# Nanobody design against an EthD domain-containing protein

Target, an EthD domain-containing protein: MHIAILVRRLREGMGYEDFVKAWYPDKGFGFASGRGPIVATSVADPREIVTVALFELKPGEEMDAAMERIAEQEAVRHDRIEQVIESTSLRGLYEANEEFDFASDESVAAGRPDYVERS

Starting nanobody, numbered sequentially along the chain: EVQLVESGGGLVQPGGSLRLSCAASGRTISTYDVGWFRQAPGQEREFVALIRFSGGRTDYSDSAKGRFTISRDNAKNTVYLQMNSLKPEDTGVYFCAARSWINDQFVYWGQGTQVTVSS

The two are predicted to dock like this:
């Protein structure tokens, strides 16, 4: 499972809907599975937008090959996005290791890894 | 997976010009952002110029603006740095580097080419 995170700043006068119109892809990316992307606006700054996507590559496909496969459609989409944003402050690709649940005492206790001591 | 080899460095007098080349192999460079960096002895590596994978977009350091031009030729799988009006302060080892269009970190680096500006 991989995570793509981008943090962008909208140009003055642009809003959430302007971003989504530019950012929405014409077609899917051909991943084996995925969650999101989630699009979020900063609680402190309405011009800051975060996108977070989780995805799995198809069996046997390497990341560089996958990024090359979708690059042409992404070039068109990124050119549209550039019209509504003034900067990108984070653009990262991460390998997901583990997902935890800290919502309750029960989920913390049930999900505690063996290498983490109880207190 | 991407190998980068710089060439075109040398000794030049102040006010002179050089054209650096960054030849890529292993994968097409057309889907990568490519940058030039330089390092003088005893100093940290510094950003010089960037060309993005799409839209013809480029960025330059303050010291490079107006004097240096980055360009790409995807058919030759090569990126160039045209350096004009060279100054002794431009002396250093010049590296090209590439990053995936989805990642801000440069992960592929050449070995560098020496540029010396001296009378």
């Amino acid at each position: 499972m991989h995570i793509a995170i981008l943090v962008r700043r909208l140009r003055e006068g642009m809003g959430y809907e302007d971003f989504v119109k530019a950012w929405y892809p014409d077609k899917g990316f051909g991943f084996a599975s995925g969650r999101g992307p989630i699009v979020a606006t900063s609680v402190a700054d309405p011009r800051e937008i975060v996108t977070v996507a989780l995805f799995e590559l198809k069996p046997g496909e390497e990341m560089d090959a996958a990024m090359e496969r979708i690059a042409e459609q992404e070039a068109v989409r990124h050119d549209r996005i550039e019209q509504v944003i003034e900067s990108t402050s984070l653009r990262g690709l991460y390998e997901a290791n583990e997902e935890f649940d800290f919502a309750s005492d029960e989920s913390v206790a049930a999900g505690r890894p063996d290498y983490v001591e109880r207190s | 997976e991407v190998q980068l080899v710089e060439s075109g460095g040398g000794l030049v007098q102040p006010g002179g010009s050089l054209r650096l080349s960054c030849a890529a192999s292993g994968r097409t460079i057309s889907t990568y952002d490519v940058g030039w960096f330089r390092q003088a002895p005893g100093q940290e590596r510094e950003f010089v110029a960037l060309i993005r994978f799409s839209g013809g977009r480029t960025d330059y350091s303050d010291s490079a603006k107006g004097r240096f031009t980055i360009s790409r030729d995807n058919a030759k799988n090569t990126v160039y740095l045209q350096m004009n009006s060279l100054k002794p302060e431009d002396t250093g080892v010049y590296f090209c580097a590439a990053r995936s269009w989805i990642n801000d970190q440069f992960v592929y680096w050449g070995q560098g080419t020496q540029v010396t500006v001296s009378s």

All structures and binding effects were computed, not measured.

1. Carrying p.Phe53Ile/p.Asp104Gly, the binder was predicted to attach far less firmly than the starting design. Its Phe53 had rested against target Ala75 and His78, and its Asp104 had hydrogen-bonded to the backbone of target Arg91. The variant could not be placed reliably, and neither mutation could be blamed individually.

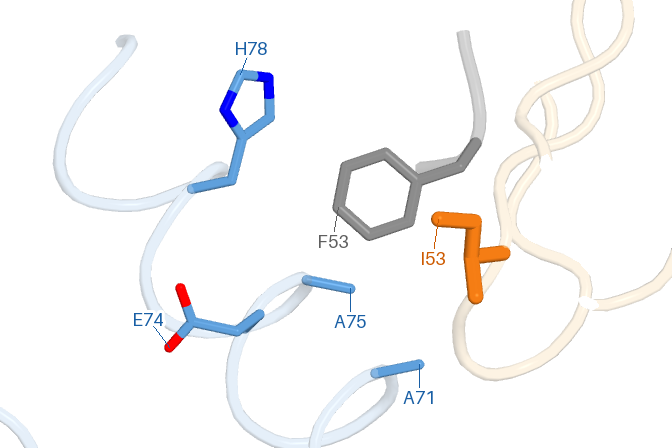
p.Phe53Ile (old side chain gray, new orange) beside target Ala71, Glu74, Ala75 and His78 (blue). Throughout, dashed lines are the polar contacts of just the one model drawn; the text goes by what most predictions agree on, which may be fewer bonds.

2. p.Asp33Ala yielded a binder modelled to grip about as firmly as the starting design, which remained the current lead. Binder Asp33 had only grazed target Arg91, and alanine made no lasting contact. The pose shifted, moving binder Thr31 from target Glu68 and Ala71 to Glu72 and Ala75.

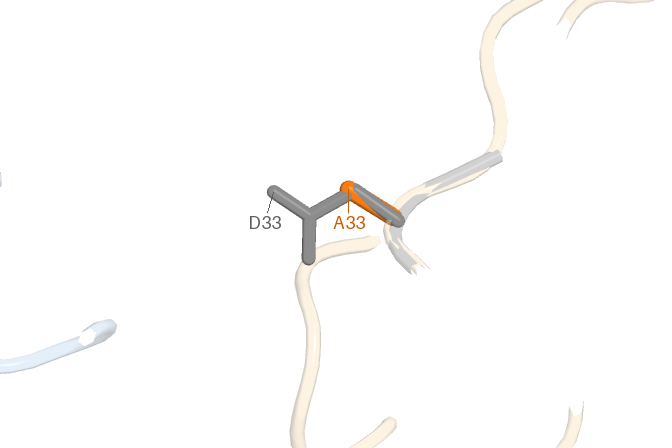
p.Asp33Ala, with the old binder overlaid on the new pose and no target residue near enough to draw.

3. For p.Thr28Ser/p.Tyr32Leu, expected binding was weaker than the current lead's. In CDR1, Ser28 kept little of threonine's packing against target Glu68, perhaps for want of the methyl group, and Leu32 lost tyrosine's faint contact with target Asp64. The salt bridge from binder Arg27 moved from Glu68 to Asp64.

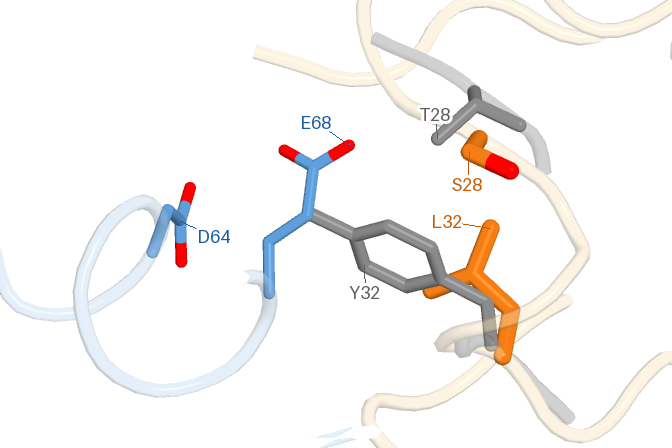
p.Thr28Ser/p.Tyr32Leu with target Asp64 and Glu68.

4. This round examined p.Ser54Arg, which greatly diminished predicted binding. Binder Ser54 had sat against target Ala75 and hydrogen-bonded to Asp79. No dependable pose emerged, but arginine may have been too bulky so close to the helix, despite its complementary charge.

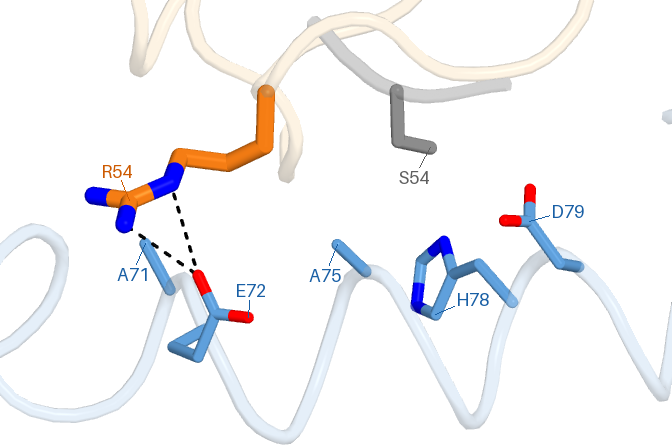
p.Ser54Arg near target Glu72, Ala75, His78 and Asp79.

5. The p.Ser54Asn/p.Ser100Tyr variant was expected to bind far more tightly and became the current lead. Binder Asn54 kept serine's contacts and added a hydrogen bond to target Glu82. In CDR3, Ser100 had merely brushed target Met67, whereas Tyr100 lay against Met63, Asp64, Met67 and Leu93, a largely hydrophobic patch suited to an aromatic ring. Either mutation, or both, could have supplied the gain.

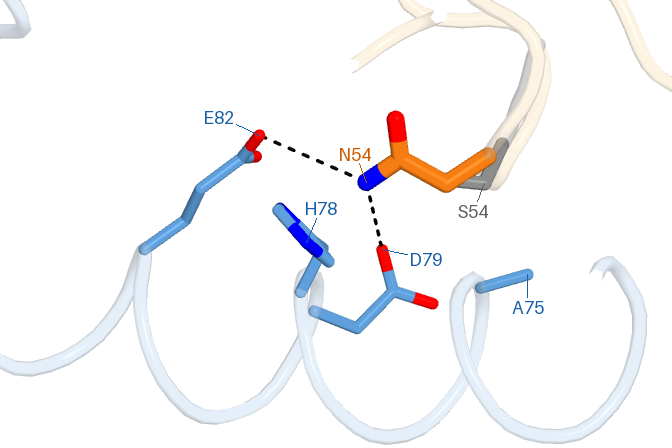
p.Ser54Asn with target Ala75, His78, Asp79 and Glu82.

6. Modelling p.Arg57Gly/p.Ile102Val suggested poorer binding than the current lead's. In CDR2, glycine removed Arg57's salt bridges to target Asp79 and Glu82. Binder Val102 preserved isoleucine's backbone hydrogen bond with target Gly92 and its contact with Leu93, so the lost charge seemed the likelier cause.

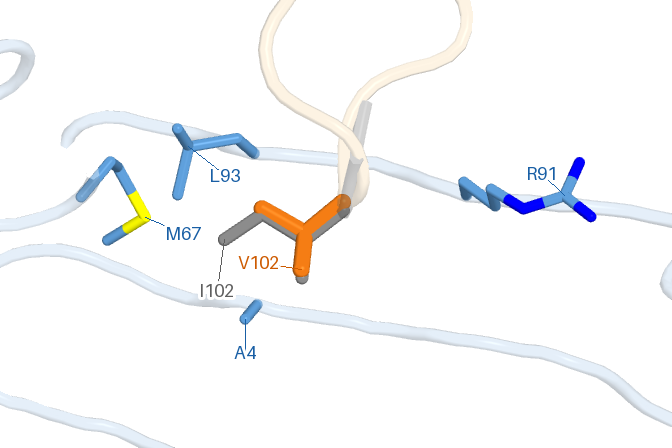
p.Ile102Val with target Ala4, Met67, Arg91 and Leu93.

7. With p.Ile102Gln/p.Asn103Leu, the binder was predicted to attach far less firmly. Its Gln102 lost the backbone bond to target Gly92 and the packing against Leu93, although its Leu103 touched both residues. A polar amide at 102 probably suited this hydrophobic surface poorly, but that mutation was not tested alone.

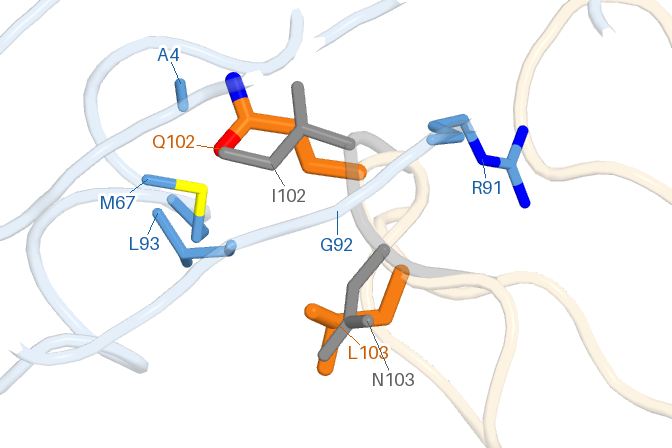
p.Ile102Gln/p.Asn103Leu beside target Met67, Arg91, Gly92 and Leu93.

8. p.Arg57Lys/p.Val107Leu gave a binder computed to grip more firmly, and it became the current lead. Its Lys57 retained the salt bridges to target Asp79 and Glu82, and its Arg52 gained one to Glu82. Neither side chain at binder position 107 made steady contact. Better charge pairing may have helped, though the two mutations were not separated.

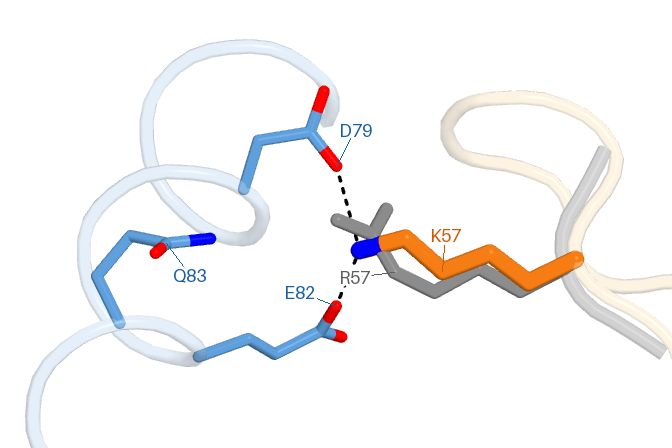
p.Arg57Lys with target Asp79, Glu82 and Gln83.

9. For p.Ile102Tyr, binding was expected to be far weaker than the current lead's. Tyrosine kept isoleucine's contacts with target Leu6, Met67 and Gly92 but lost Leu93, as did binder Tyr100 and Asn103. Its hydroxyl may have been hard to accommodate among hydrophobic side chains, displacing the loop.

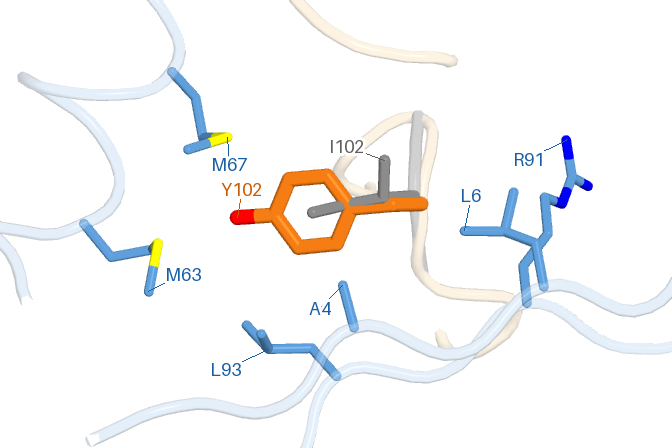
p.Ile102Tyr among target Leu6, Met63, Met67 and Leu93.

10. Here p.Arg27Tyr was examined, and it enhanced predicted binding, giving a new current lead. Binder Arg27 had formed salt bridges with target Asp64 and Glu68, whereas tyrosine lay against both and kept the contact with Ala65. Binder Tyr32 and Tyr100 gained hydrogen bonds to the Asp64 side chain. Together with the ring's packing, these plausibly outweighed the lost charge pairs.

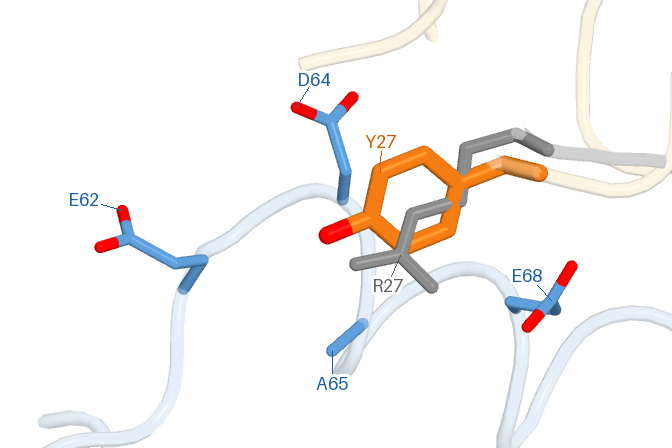
p.Arg27Tyr with target Glu62, Asp64, Ala65 and Glu68.

11. Carrying p.Tyr27Arg/p.Ile102Phe, the binder was modelled to attach less firmly. Its restored Arg27 formed a salt bridge with target Asp64, whose side chain lost hydrogen bonds from binder Tyr32, Tyr100 and Tyr108. Binder Phe102 added contact with target Met67 but gave up the backbone bond to Gly92. This round alone could not apportion the loss.

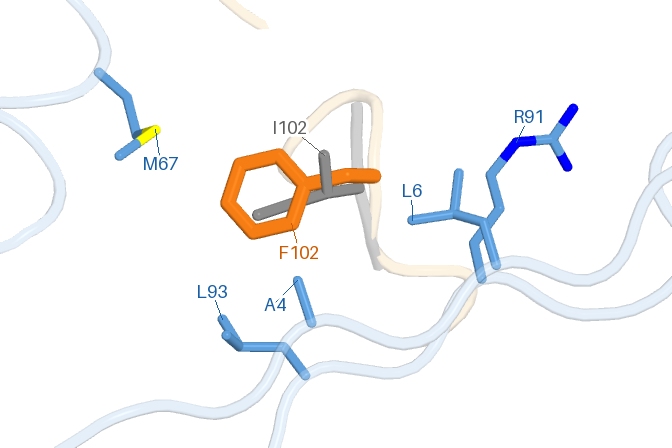
p.Ile102Phe beside target Leu6, Met67, Arg91 and Leu93.

12. p.Ile102Leu yielded a binder predicted to grip about as firmly as the current lead, and it was not kept. Leucine held on to target Gly92 and Leu93 while exchanging Leu6 for Met67, apparently an even trade of hydrophobic contacts.

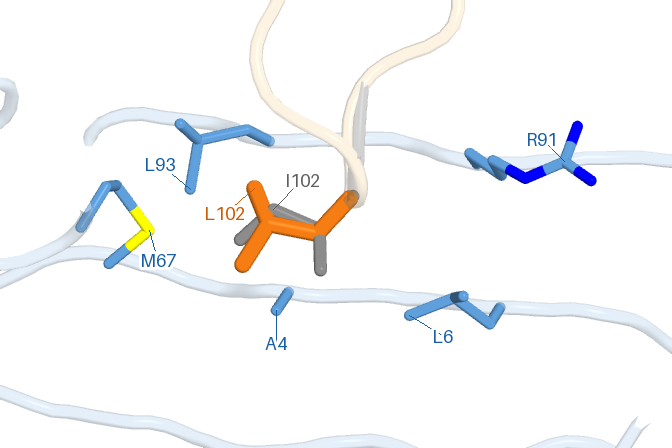
p.Ile102Leu with target Ala4, Leu6, Met67 and Leu93.

13. For p.Asn54Tyr/p.Trp101Ile, expected binding was far weaker. Binder Asn54 had hydrogen-bonded to target Asp79 and Glu82, while binder Trp101 had spanned target Met67, Ile70, Ala71, Glu74 and His78. With no trustworthy pose for the variant, crowding at 54 and loss of the broad indole surface at 101 both remained possible explanations.

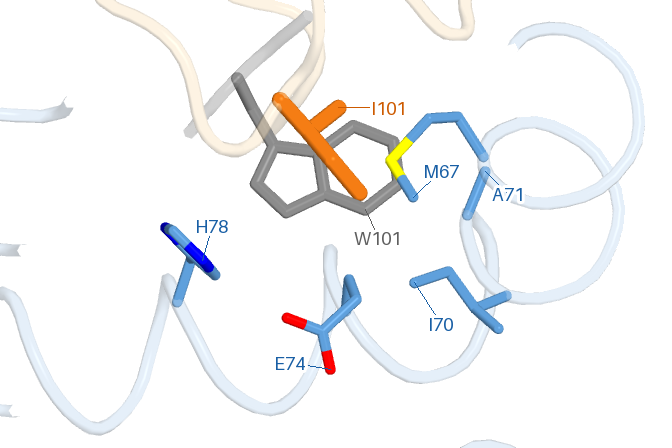
p.Trp101Ile with target Met67, Ile70, Ala71, Glu74 and His78.

14. This round tested p.Asn103Arg, which diminished computed binding. Binder Asn103 had rested on target Leu93, but arginine only skimmed Arg91, Gly92 and Leu93, and binder Ile102 lost target Leu6. A long cationic side chain may have fitted poorly beside the target's own Arg91.

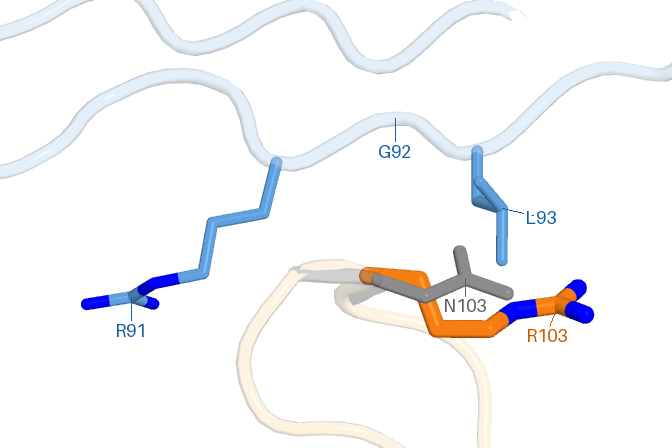
p.Asn103Arg beside target Arg91, Gly92 and Leu93.

15. The p.Thr31Glu/p.Tyr32Phe variant was expected to bind far more weakly than the current lead. Binder Glu31 kept threonine's packing against target Met67 and Glu68 but brought negative charge close to Asp64 and Glu68. Binder Phe32 lacked the hydroxyl that had bonded to Asp64. Both repulsion and the missing bond could have contributed.

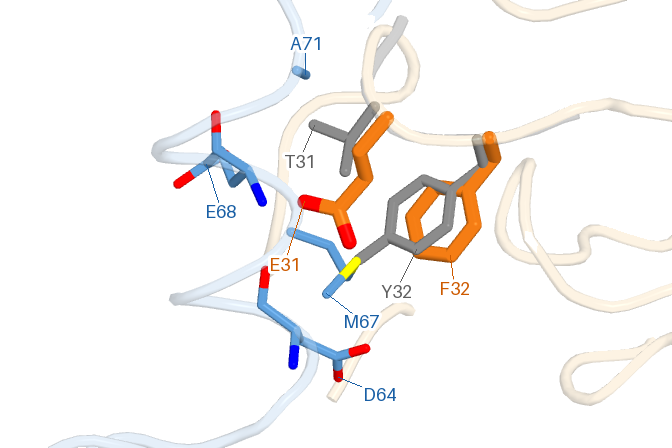
p.Thr31Glu/p.Tyr32Phe with target Asp64, Met67, Glu68 and Ala71.

16. Modelling p.Tyr27Lys/p.Tyr108Arg suggested much poorer binding. Binder Lys27 touched only target Asp64, losing Ala65 and Glu68. Binder Tyr108 had hydrogen-bonded to Asp64 and lain against it, whereas arginine found no stable partner. Positive charge thus seemed a poor substitute for this pair of rings, even on an acidic surface.

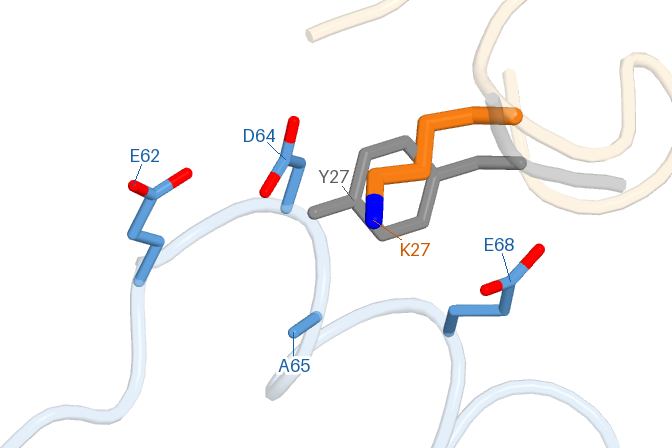
p.Tyr27Lys near target Glu62, Asp64, Ala65 and Glu68.

17. Carrying p.Ile102Phe alone, the binder was predicted to attach about as firmly as the current lead, which was retained. Phenylalanine kept target Leu93, swapped Leu6 for Met67 and lost the backbone bond to Gly92. This suggested that a nonpolar ring was tolerated here, and that the loss in round 11 came mainly from p.Tyr27Arg.

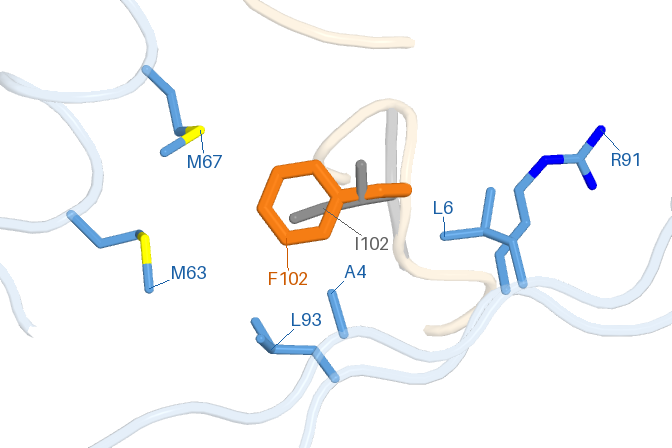
p.Ile102Phe among target Leu6, Met63, Met67 and Leu93.

The best design was the lead from round 10, which carried p.Arg27Tyr/p.Ser54Asn/p.Arg57Lys/p.Ser100Tyr/p.Val107Leu. It was predicted to bind far better than the starting nanobody, with a confidently modelled interface.

Final sequence: EVQLVESGGGLVQPGGSLRLSCAASGYTISTYDVGWFRQAPGQEREFVALIRFNGGKTDYSDSAKGRFTISRDNAKNTVYLQMNSLKPEDTGVYFCAARYWINDQFLYWGQGTQVTVSS

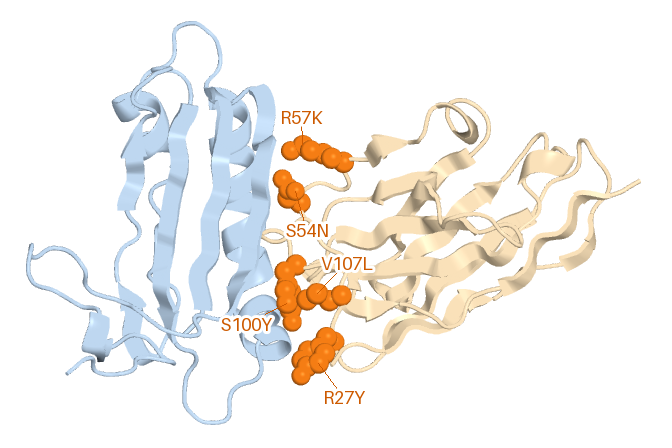
The final complex, with the target pale blue, the binder pale orange and side chains that differ from the start as orange spheres.

The predictions favored a binder with an aromatic and hydrophobic center in CDR3. Its Tyr100 covered target Met63, Met67 and Leu93, and its Trp101 lay along the target helix from Met67 to His78. Position 102 suited a nonpolar side chain, with isoleucine, leucine and phenylalanine about equal. Beside it, binder Asn103 and Asp104 held the target strand at Leu93 and Arg91.

Two acidic target patches flanked this center and favored different partners. Asp64 and Glu68 were best served by neutral side chains that packed or donated hydrogen bonds: binder Tyr27, Thr28, Thr31, Tyr32 and Tyr108. Target Asp79 and Glu82 suited a compact hydrogen-bonding residue such as binder Asn54 and the positive charges of Lys57 and Arg52, with Phe53 packed alongside.

The predictions disfavored arginine at binder positions 27, 54 and 103, and tyrosine at 102. Less directly, paired mutations argued against glutamine at 102, an acidic residue at 31, and giving up Phe53, Trp101, Asp104, Tyr108 or the positive charge at 57.